# Mutating a nanobody against a bacterial Hsp90-activator-like domain

The target is a bacterial Activator of Hsp90 ATPase homologue 1/2-like C-terminal domain-containing protein; the binder is a nanobody. Residues are numbered sequentially along each chain.

Target sequence: MWKAWTTERGIRSFFSPDCRVDFKVDGRFEIFFDTSAPEGLQGSEGMRILAMERERMFSFTWNAPPDNPAIRSQRTFVNVHLFPLSGTRTRLLFRNIGYGQGDEWRRALQYFKNAWGNVVLPRLMYYLENGQYDWENPPDLLDYRLYRAER

Starting nanobody sequence: QVQLVESGGGSAQPGGSLRLSCAVSGSISRIVKMGWFRQAPGKQRELVARINRKGDKTNYADSVKGRFTISRDNGWNTVYLQSNSLKPEDSAVYYCNVVKQGGWFRILNNYWGQGTQVTVSS

Every structure here, and every rise, fall or standstill in binding, is a computed estimate, not a measurement.

## 1. R106D

The starting design is the current lead. Its R106, in CDR3, lies against P17 and W135 of the target. The mutation R106D replaces a long, positive side chain with a short, negative one.

I only have budget for mutants that improve predicted binding. Does R106D qualify?

Result: It doesn't; predicted binding goes down. The model finds no reliable placement for D106, so there are no new contacts to read. A likely reason is that D is too short to cover P17 and W135 as R does. The lead stays as it is.

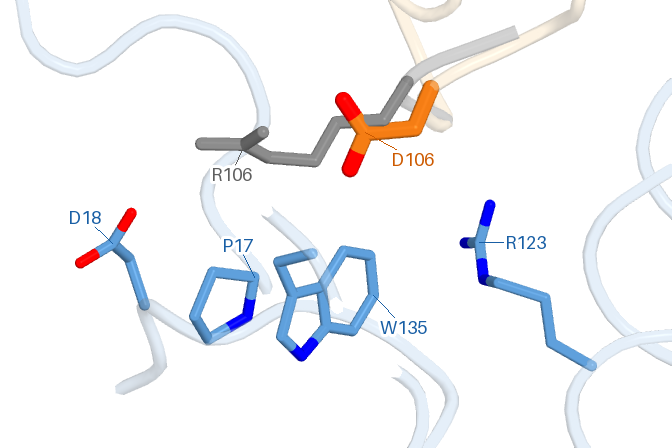
Close-up of R106D, with the old side chain gray, the new one orange and target residues P17, D18, R123 and W135 blue. In every panel, a dashed line is a polar contact in that particular model; a bond that most other predictions lack is treated as absent in the text.

## 2. F105K

F105, next door in CDR3, sits among target residues F15, F33, W62, Y111, F112, A115, W116 and V120, and its backbone hydrogen-bonds to R123. F105K puts a positive charge there.

I am working through a panel of mutants: does F105K make the binder stick better to the target?

Result: No, it is predicted to make binding worse. K105 has no dependable modelled position. The probable problem is a charged side chain facing mostly aromatic and aliphatic neighbors. F105 is kept.

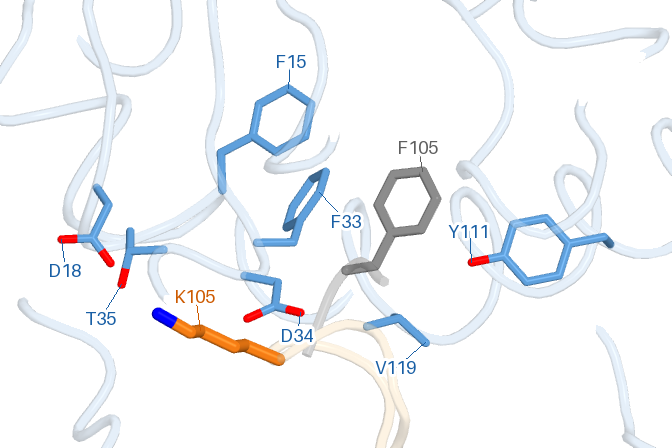
Close-up of F105K, laid onto the earlier design's pose, with target residues F15, D18, F33, D34, T35, Y111 and V119.

## 3. W104V and F105E

This mutant changes two CDR3 neighbors. W104 covers target residues F33, Q42, G43, P65, P66 and R72, while F105 fills the aromatic surroundings just described. V is much smaller than W, and E is negatively charged.

What happens to predicted binding in the W104V, F105E mutant?

Result: It likely goes down, and by a large margin. Neither new side chain is placed with confidence. Lost aromatic bulk at 104 and a charge at 105 could both contribute, but the pair cannot be separated. The starting design remains the current lead.

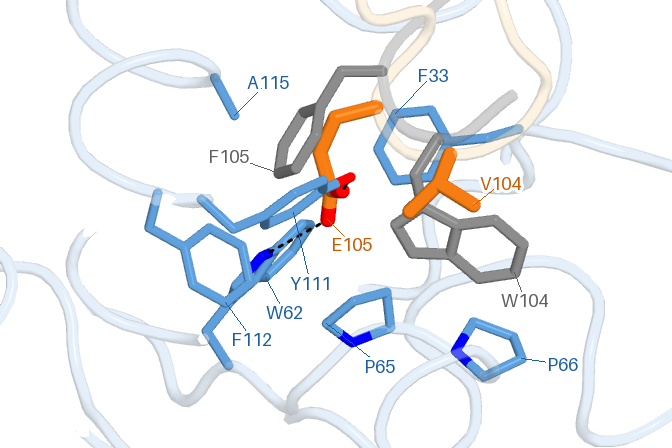
Close-up of W104V and F105E, with target residues F33, W62, P65, P66, Y111, F112 and A115.

## 4. N52R and R106Q

N52, in CDR2, rests on the target's N137; R106 still touches P17 and W135. N52R adds length and positive charge, while R106Q removes a charge.

I only have budget for mutants that improve predicted binding. Does N52R with R106Q qualify?

Result: It doesn't; predicted binding goes down. Neither R52 nor Q106 settles into a trustworthy position, so the contacts cannot say which mutation does the harm. Neither is carried forward.

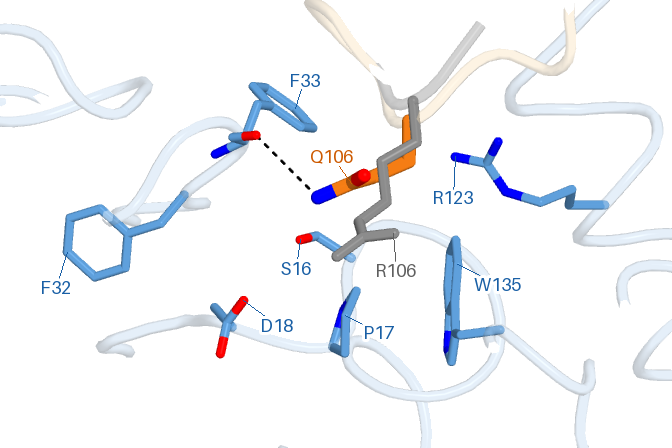
Close-up of R106Q, with target residues S16, P17, D18, F32, F33, R123 and W135.

## 5. W104Y and F105Q

The same two CDR3 positions change again. W104 lies over F33, Q42, G43, P65, P66 and R72; F105 sits among the aromatic residues around F15, F33 and W62. Y keeps an aromatic ring and adds a hydroxyl, and Q is polar but uncharged.

Does the W104Y, F105Q mutant make the binder stick better to the target?

Result: Yes, it is predicted to improve binding. Y104 now hydrogen-bonds through its side chain to N63, R72 and the backbones of G43 and S44, and through its own backbone to Y111. Q105 keeps most of F105's contacts and gains a hydrogen bond to W62. The likely benefit is added polar bonding without losing the close fit, though the two mutations share the credit. Both carry forward in the new current lead.

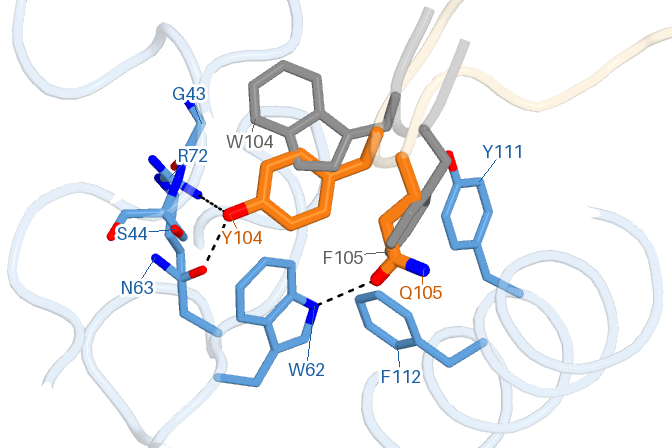
Close-up of W104Y and F105Q, with target residues G43, S44, W62, N63, R72, Y111 and F112.

## 6. N52I, K57R and R106H

In the current lead, N52 hydrogen-bonds to N137 and K57, also in CDR2, only grazes it. R106 touches S16, P17, F33 and W135, with a backbone hydrogen bond to R123.

What happens to predicted binding when N52I, K57R and R106H are combined?

Result: It likely goes up. H106 keeps S16, F33, W135 and the R123 bond, and adds a side-chain hydrogen bond to S16. I52 and R57 show no lasting contact, and R30 loses its salt bridge with D34. H106's polar, aromatic ring may suit S16 and W135, but the contacts do not fully explain the gain or divide it among the three. All three carry forward.

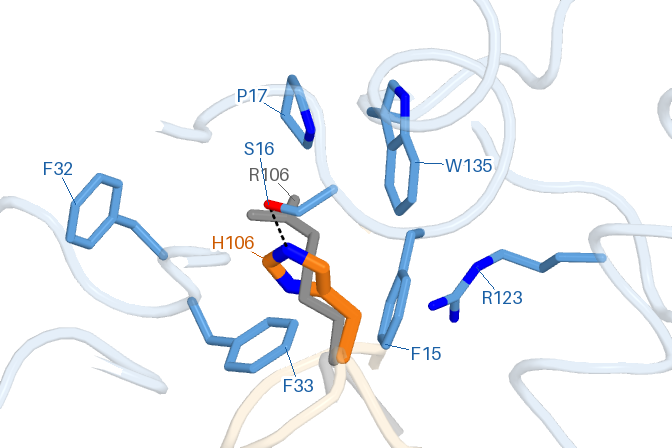
Close-up of R106H, with target residues F15, S16, P17, F32, F33, R123 and W135.

## 7. Q105L and I107F

Q105 hydrogen-bonds to W62 and sits among F15, F33, F112, A115, W116 and V120. I107, also in CDR3, rests on Y111 and A115.

I only have budget for mutants that improve predicted binding. Does Q105L with I107F qualify?

Result: It doesn't; predicted binding goes down. F107 adds V119, but L105 loses F15, W62, F112 and W116, and Y104 gives up its bonds to N63 and the S44 backbone. L cannot replace Q's side-chain hydrogen bond, a likely part of the loss, though F107 may matter too. Q105 and I107 stay.

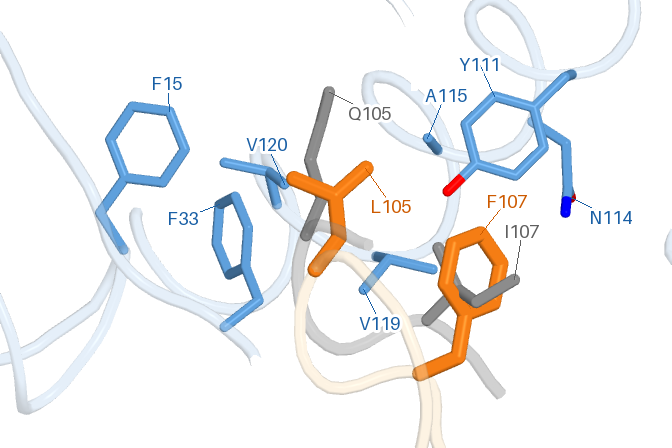
Close-up of Q105L and I107F, with target residues F15, F33, Y111, N114, A115, V119 and V120.

## 8. K54A

K54, in CDR2, has no lasting contact with the target. K54A swaps its long, charged side chain for a small, apolar one.

Does K54A make the binder stick better to the target?

Result: Yes, it is predicted to improve binding. A54 lightly touches N137, P138 and P139, K33 now reaches D140, and R53 hydrogen-bonds to the backbone of E136. The smaller side chain may simply allow a closer approach. As the only mutation, K54A accounts for the gain and carries forward.

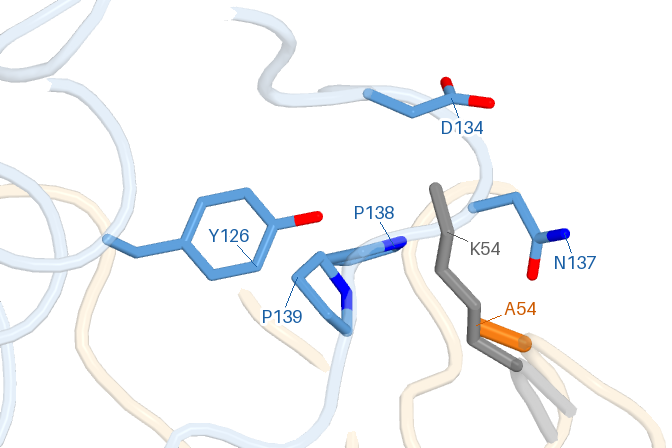
Close-up of K54A, with target residues Y126, D134, N137, P138 and P139.

## 9. R30M and V32H

Both residues are in CDR1. R30 pairs backbone to backbone with E136, and V32 sits against P138 and D140.

What happens to predicted binding in the R30M, V32H mutant?

Result: It likely goes down, and steeply. M30 moves onto W135 and H32 keeps V32's neighbors, but the E136 backbone bond, K33's salt bridge with D140 and R53's bond to E136 all disappear. Losing these polar links probably outweighs the new W135 contact; which mutation is responsible stays open. The current lead is unchanged.

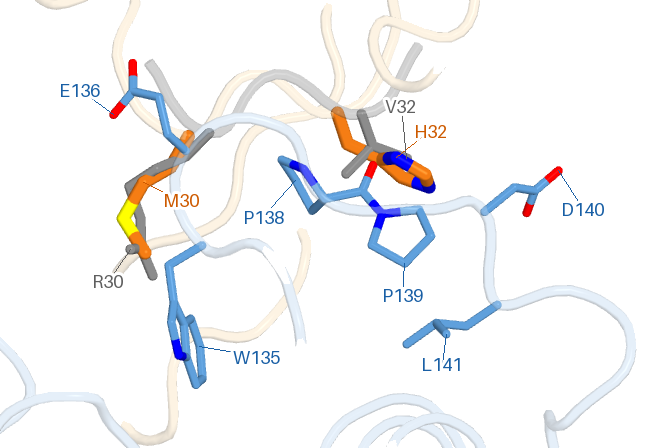
Close-up of R30M and V32H, with target residues W135, E136, P138, P139, D140 and L141.

## 10. Y104F and I107M

Y104 touches a broad patch from F33 to F112 and hydrogen-bonds to N63, R72 and several backbones. I107 lies against Y111, A115 and V119. Y104F removes only a hydroxyl; I107M brings a longer, more flexible side chain.

I only have budget for mutants that improve predicted binding. Does Y104F with I107M qualify?

Result: It doesn't; predicted binding goes down sharply. Neither replacement is modelled in a reliable position. F cannot make Y's side-chain hydrogen bonds, a plausible cause, but I107M may share the blame. Y104 and I107 are retained.

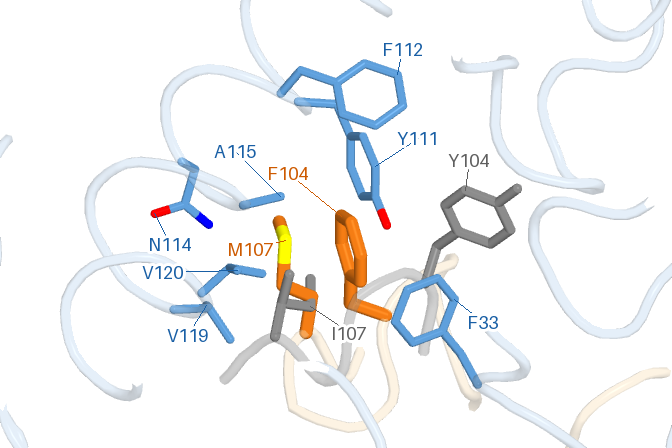
Close-up of Y104F and I107M, with target residues F33, Y111, F112, N114, A115, V119 and V120.

## 11. K33R and Y104G

K33, in CDR1, forms a salt bridge with D140, while Y104 holds the extensive contacts just described. K33R preserves positive charge; Y104G removes the side chain altogether.

Does the K33R, Y104G mutant make the binder stick better to the target?

Result: No, it is predicted to make binding much worse. Neither residue has a dependable pose. G has no side chain to replace Y's ring or hydroxyl, which probably hurts, though K33R is not tested alone. Neither mutation is kept.

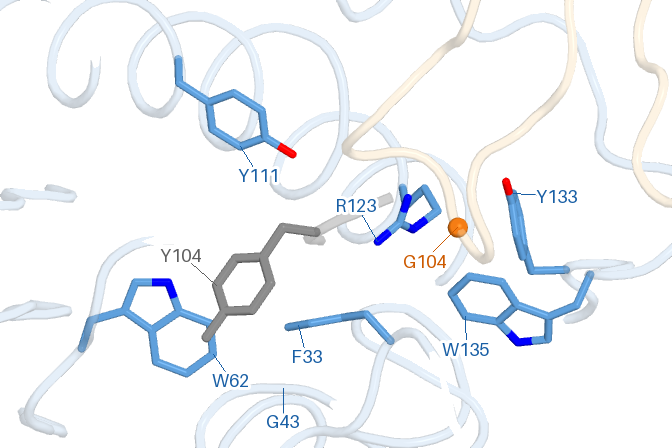
Close-up of Y104G, laid onto the earlier design's pose, with target residues F33, G43, W62, Y111, R123, Y133 and W135.

## 12. I52T and R53I

In CDR2, I52 now sits against D140, and R53 rests on N137 while hydrogen-bonding to the backbone of E136.

What happens to predicted binding in the I52T, R53I mutant?

Result: It likely goes down, by a large margin. T52 only skims N137 and I53 has no lasting contact. Bonds from S29 and R30 to E136 vanish too. I cannot make R53's side-chain hydrogen bond, which may explain part of the drop. I52 and R53 remain.

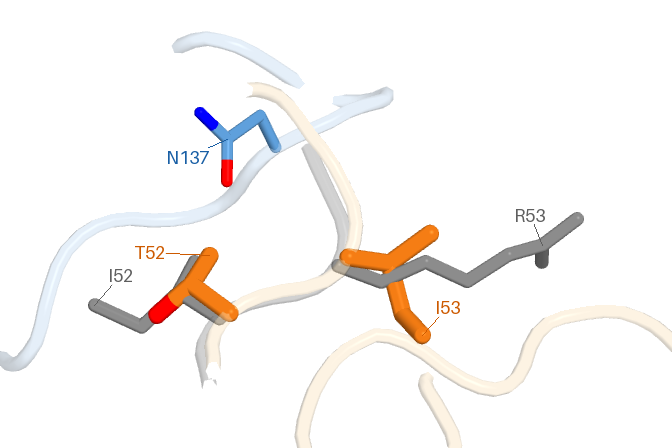
Close-up of I52T and R53I, with the old binder laid onto the new pose and target residue N137.

## 13. L108V

L108, near the end of CDR3, makes slight contact with V119. L108V shortens an apolar side chain.

I only have budget for mutants that improve predicted binding. Does L108V qualify?

Result: It doesn't; predicted binding goes down. V108 lightly touches V119 and Y133, and K33 gains hydrogen bonds to N137 and the P138 backbone. Against that, S29 and R30 lose their bonds to E136. Those losses may outweigh the gains. L108 stays.

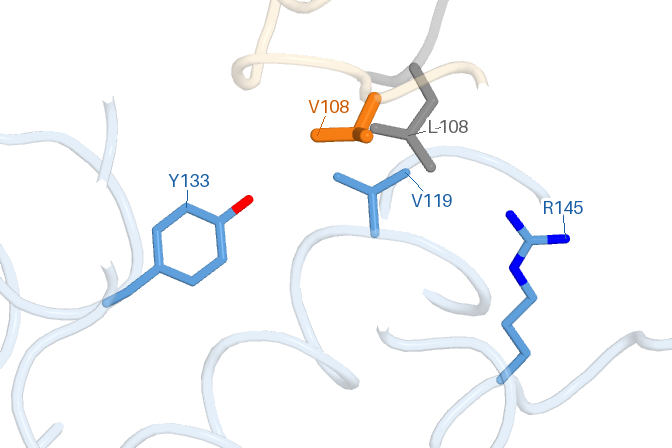
Close-up of L108V, with target residues V119, Y133 and R145.

## 14. R30H and I31S

R30 pairs with E136 through its backbone; its CDR1 neighbor I31 lightly touches N137 and P138.

Does the R30H, I31S mutant make the binder stick better to the target?

Result: No, it is predicted to make binding much worse. Neither new residue is confidently placed. S is smaller and more polar than I, but I31's light contacts hardly explain so large a fall. The lead does not change.

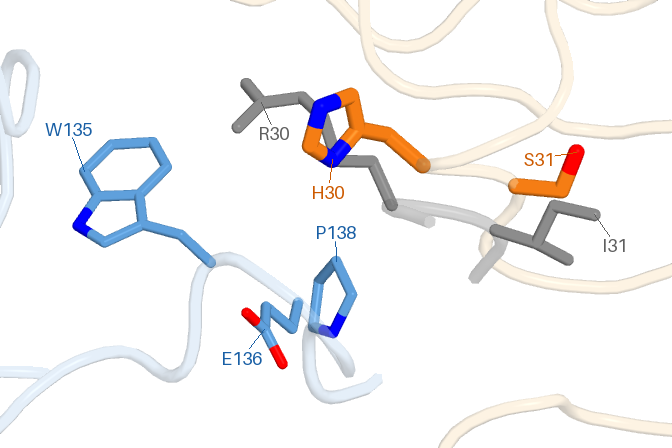
Close-up of R30H and I31S, with target residues W135, E136 and P138.

## 15. R30Y, I31A and L108D

The same CDR1 pair changes, together with L108, which grazes V119. The replacements are aromatic, small and negatively charged, respectively.

What happens to predicted binding in the R30Y, I31A, L108D mutant?

Result: It likely goes down, again by a large margin. None of the three gets a reliable pose. A charge beside apolar V119 is a plausible handicap, but the mutations cannot be untangled. All three are dropped.

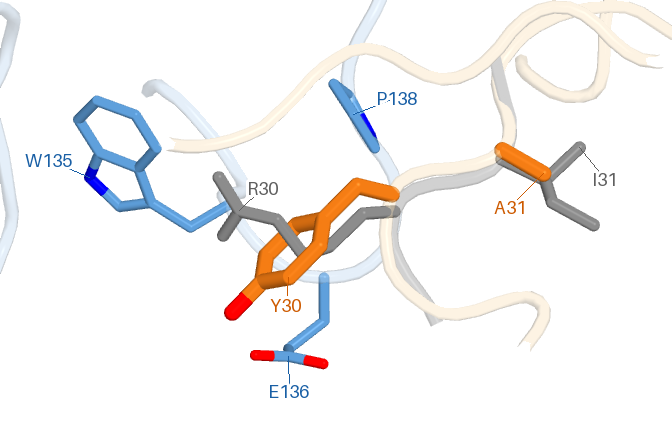
Close-up of R30Y and I31A, laid onto the earlier design's pose, with target residues W135, E136 and P138.

## 16. Q101M and L108V

Q101, early in CDR3, hydrogen-bonds to Y133 and sits against Y133, W135 and P138. L108 still grazes V119. Q101M trades a polar side chain for an apolar one, alongside L108V.

I only have budget for mutants that improve predicted binding. Does Q101M with L108V qualify?

Result: It qualifies; predicted binding goes up. M101 keeps only W135, while V108 touches V119 and Y133 lightly. K33 gains bonds to N137 and the P138 backbone, as it does with L108V alone. Since L108V alone lowers predicted binding, Q101M appears to make the difference here, perhaps through apolar contact with W135. Both mutations carry forward, and this mutant is the best design overall, predicted to bind far better than the start.

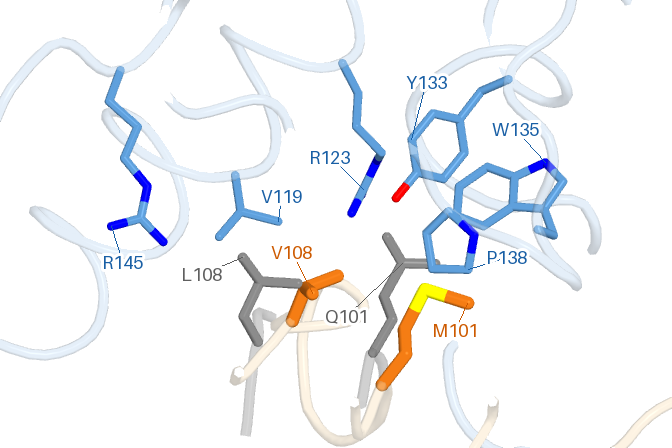
Close-up of Q101M and L108V, with target residues V119, R123, Y133, W135, P138 and R145.

Final nanobody sequence: QVQLVESGGGSAQPGGSLRLSCAVSGSISRIVKMGWFRQAPGKQRELVARIIRAGDRTNYADSVKGRFTISRDNGWNTVYLQSNSLKPEDSAVYYCNVVKMGGYQHIVNNYWGQGTQVTVSS

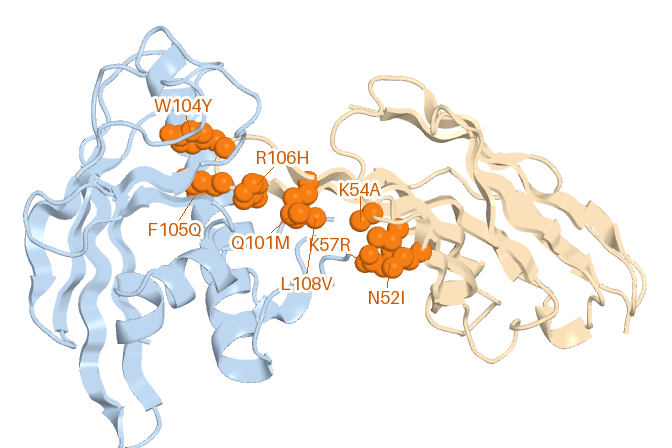
The whole final complex, with the target pale blue, the binder pale orange and the side chains that differ from the start shown as orange spheres.

## What this target wants from a binder

The predictions favor a CDR3 built around Y104 and Q105. Position 104 appears to want an aromatic ring with a hydroxyl: V, F and G all appear in losing mutants, though always with a partner mutation. Position 105 favors an uncharged side chain that fits among aromatic residues and can bond to W62. K fails alone, while E and L fail in pairs.

At 106, H suits S16 and W135 in the winning combination; D fails alone, and Q fails beside N52R. I107 is best left as it is, since F and M appear only in losing pairs. M101 looks useful against W135, at least with V108.

In CDR2, small A54 is favored over K. I52 belongs to a winning trio, and R57 ends in a modelled salt bridge with E136, but neither is tested alone. R53 seems worth keeping for its polar reach.

In CDR1, the predictions favor leaving R30, I31, V32 and K33 alone, as every mutant that alters them loses heavily, though never through a single mutation. Above all, avoid placing charge at 105 or stripping the ring or hydroxyl from 104.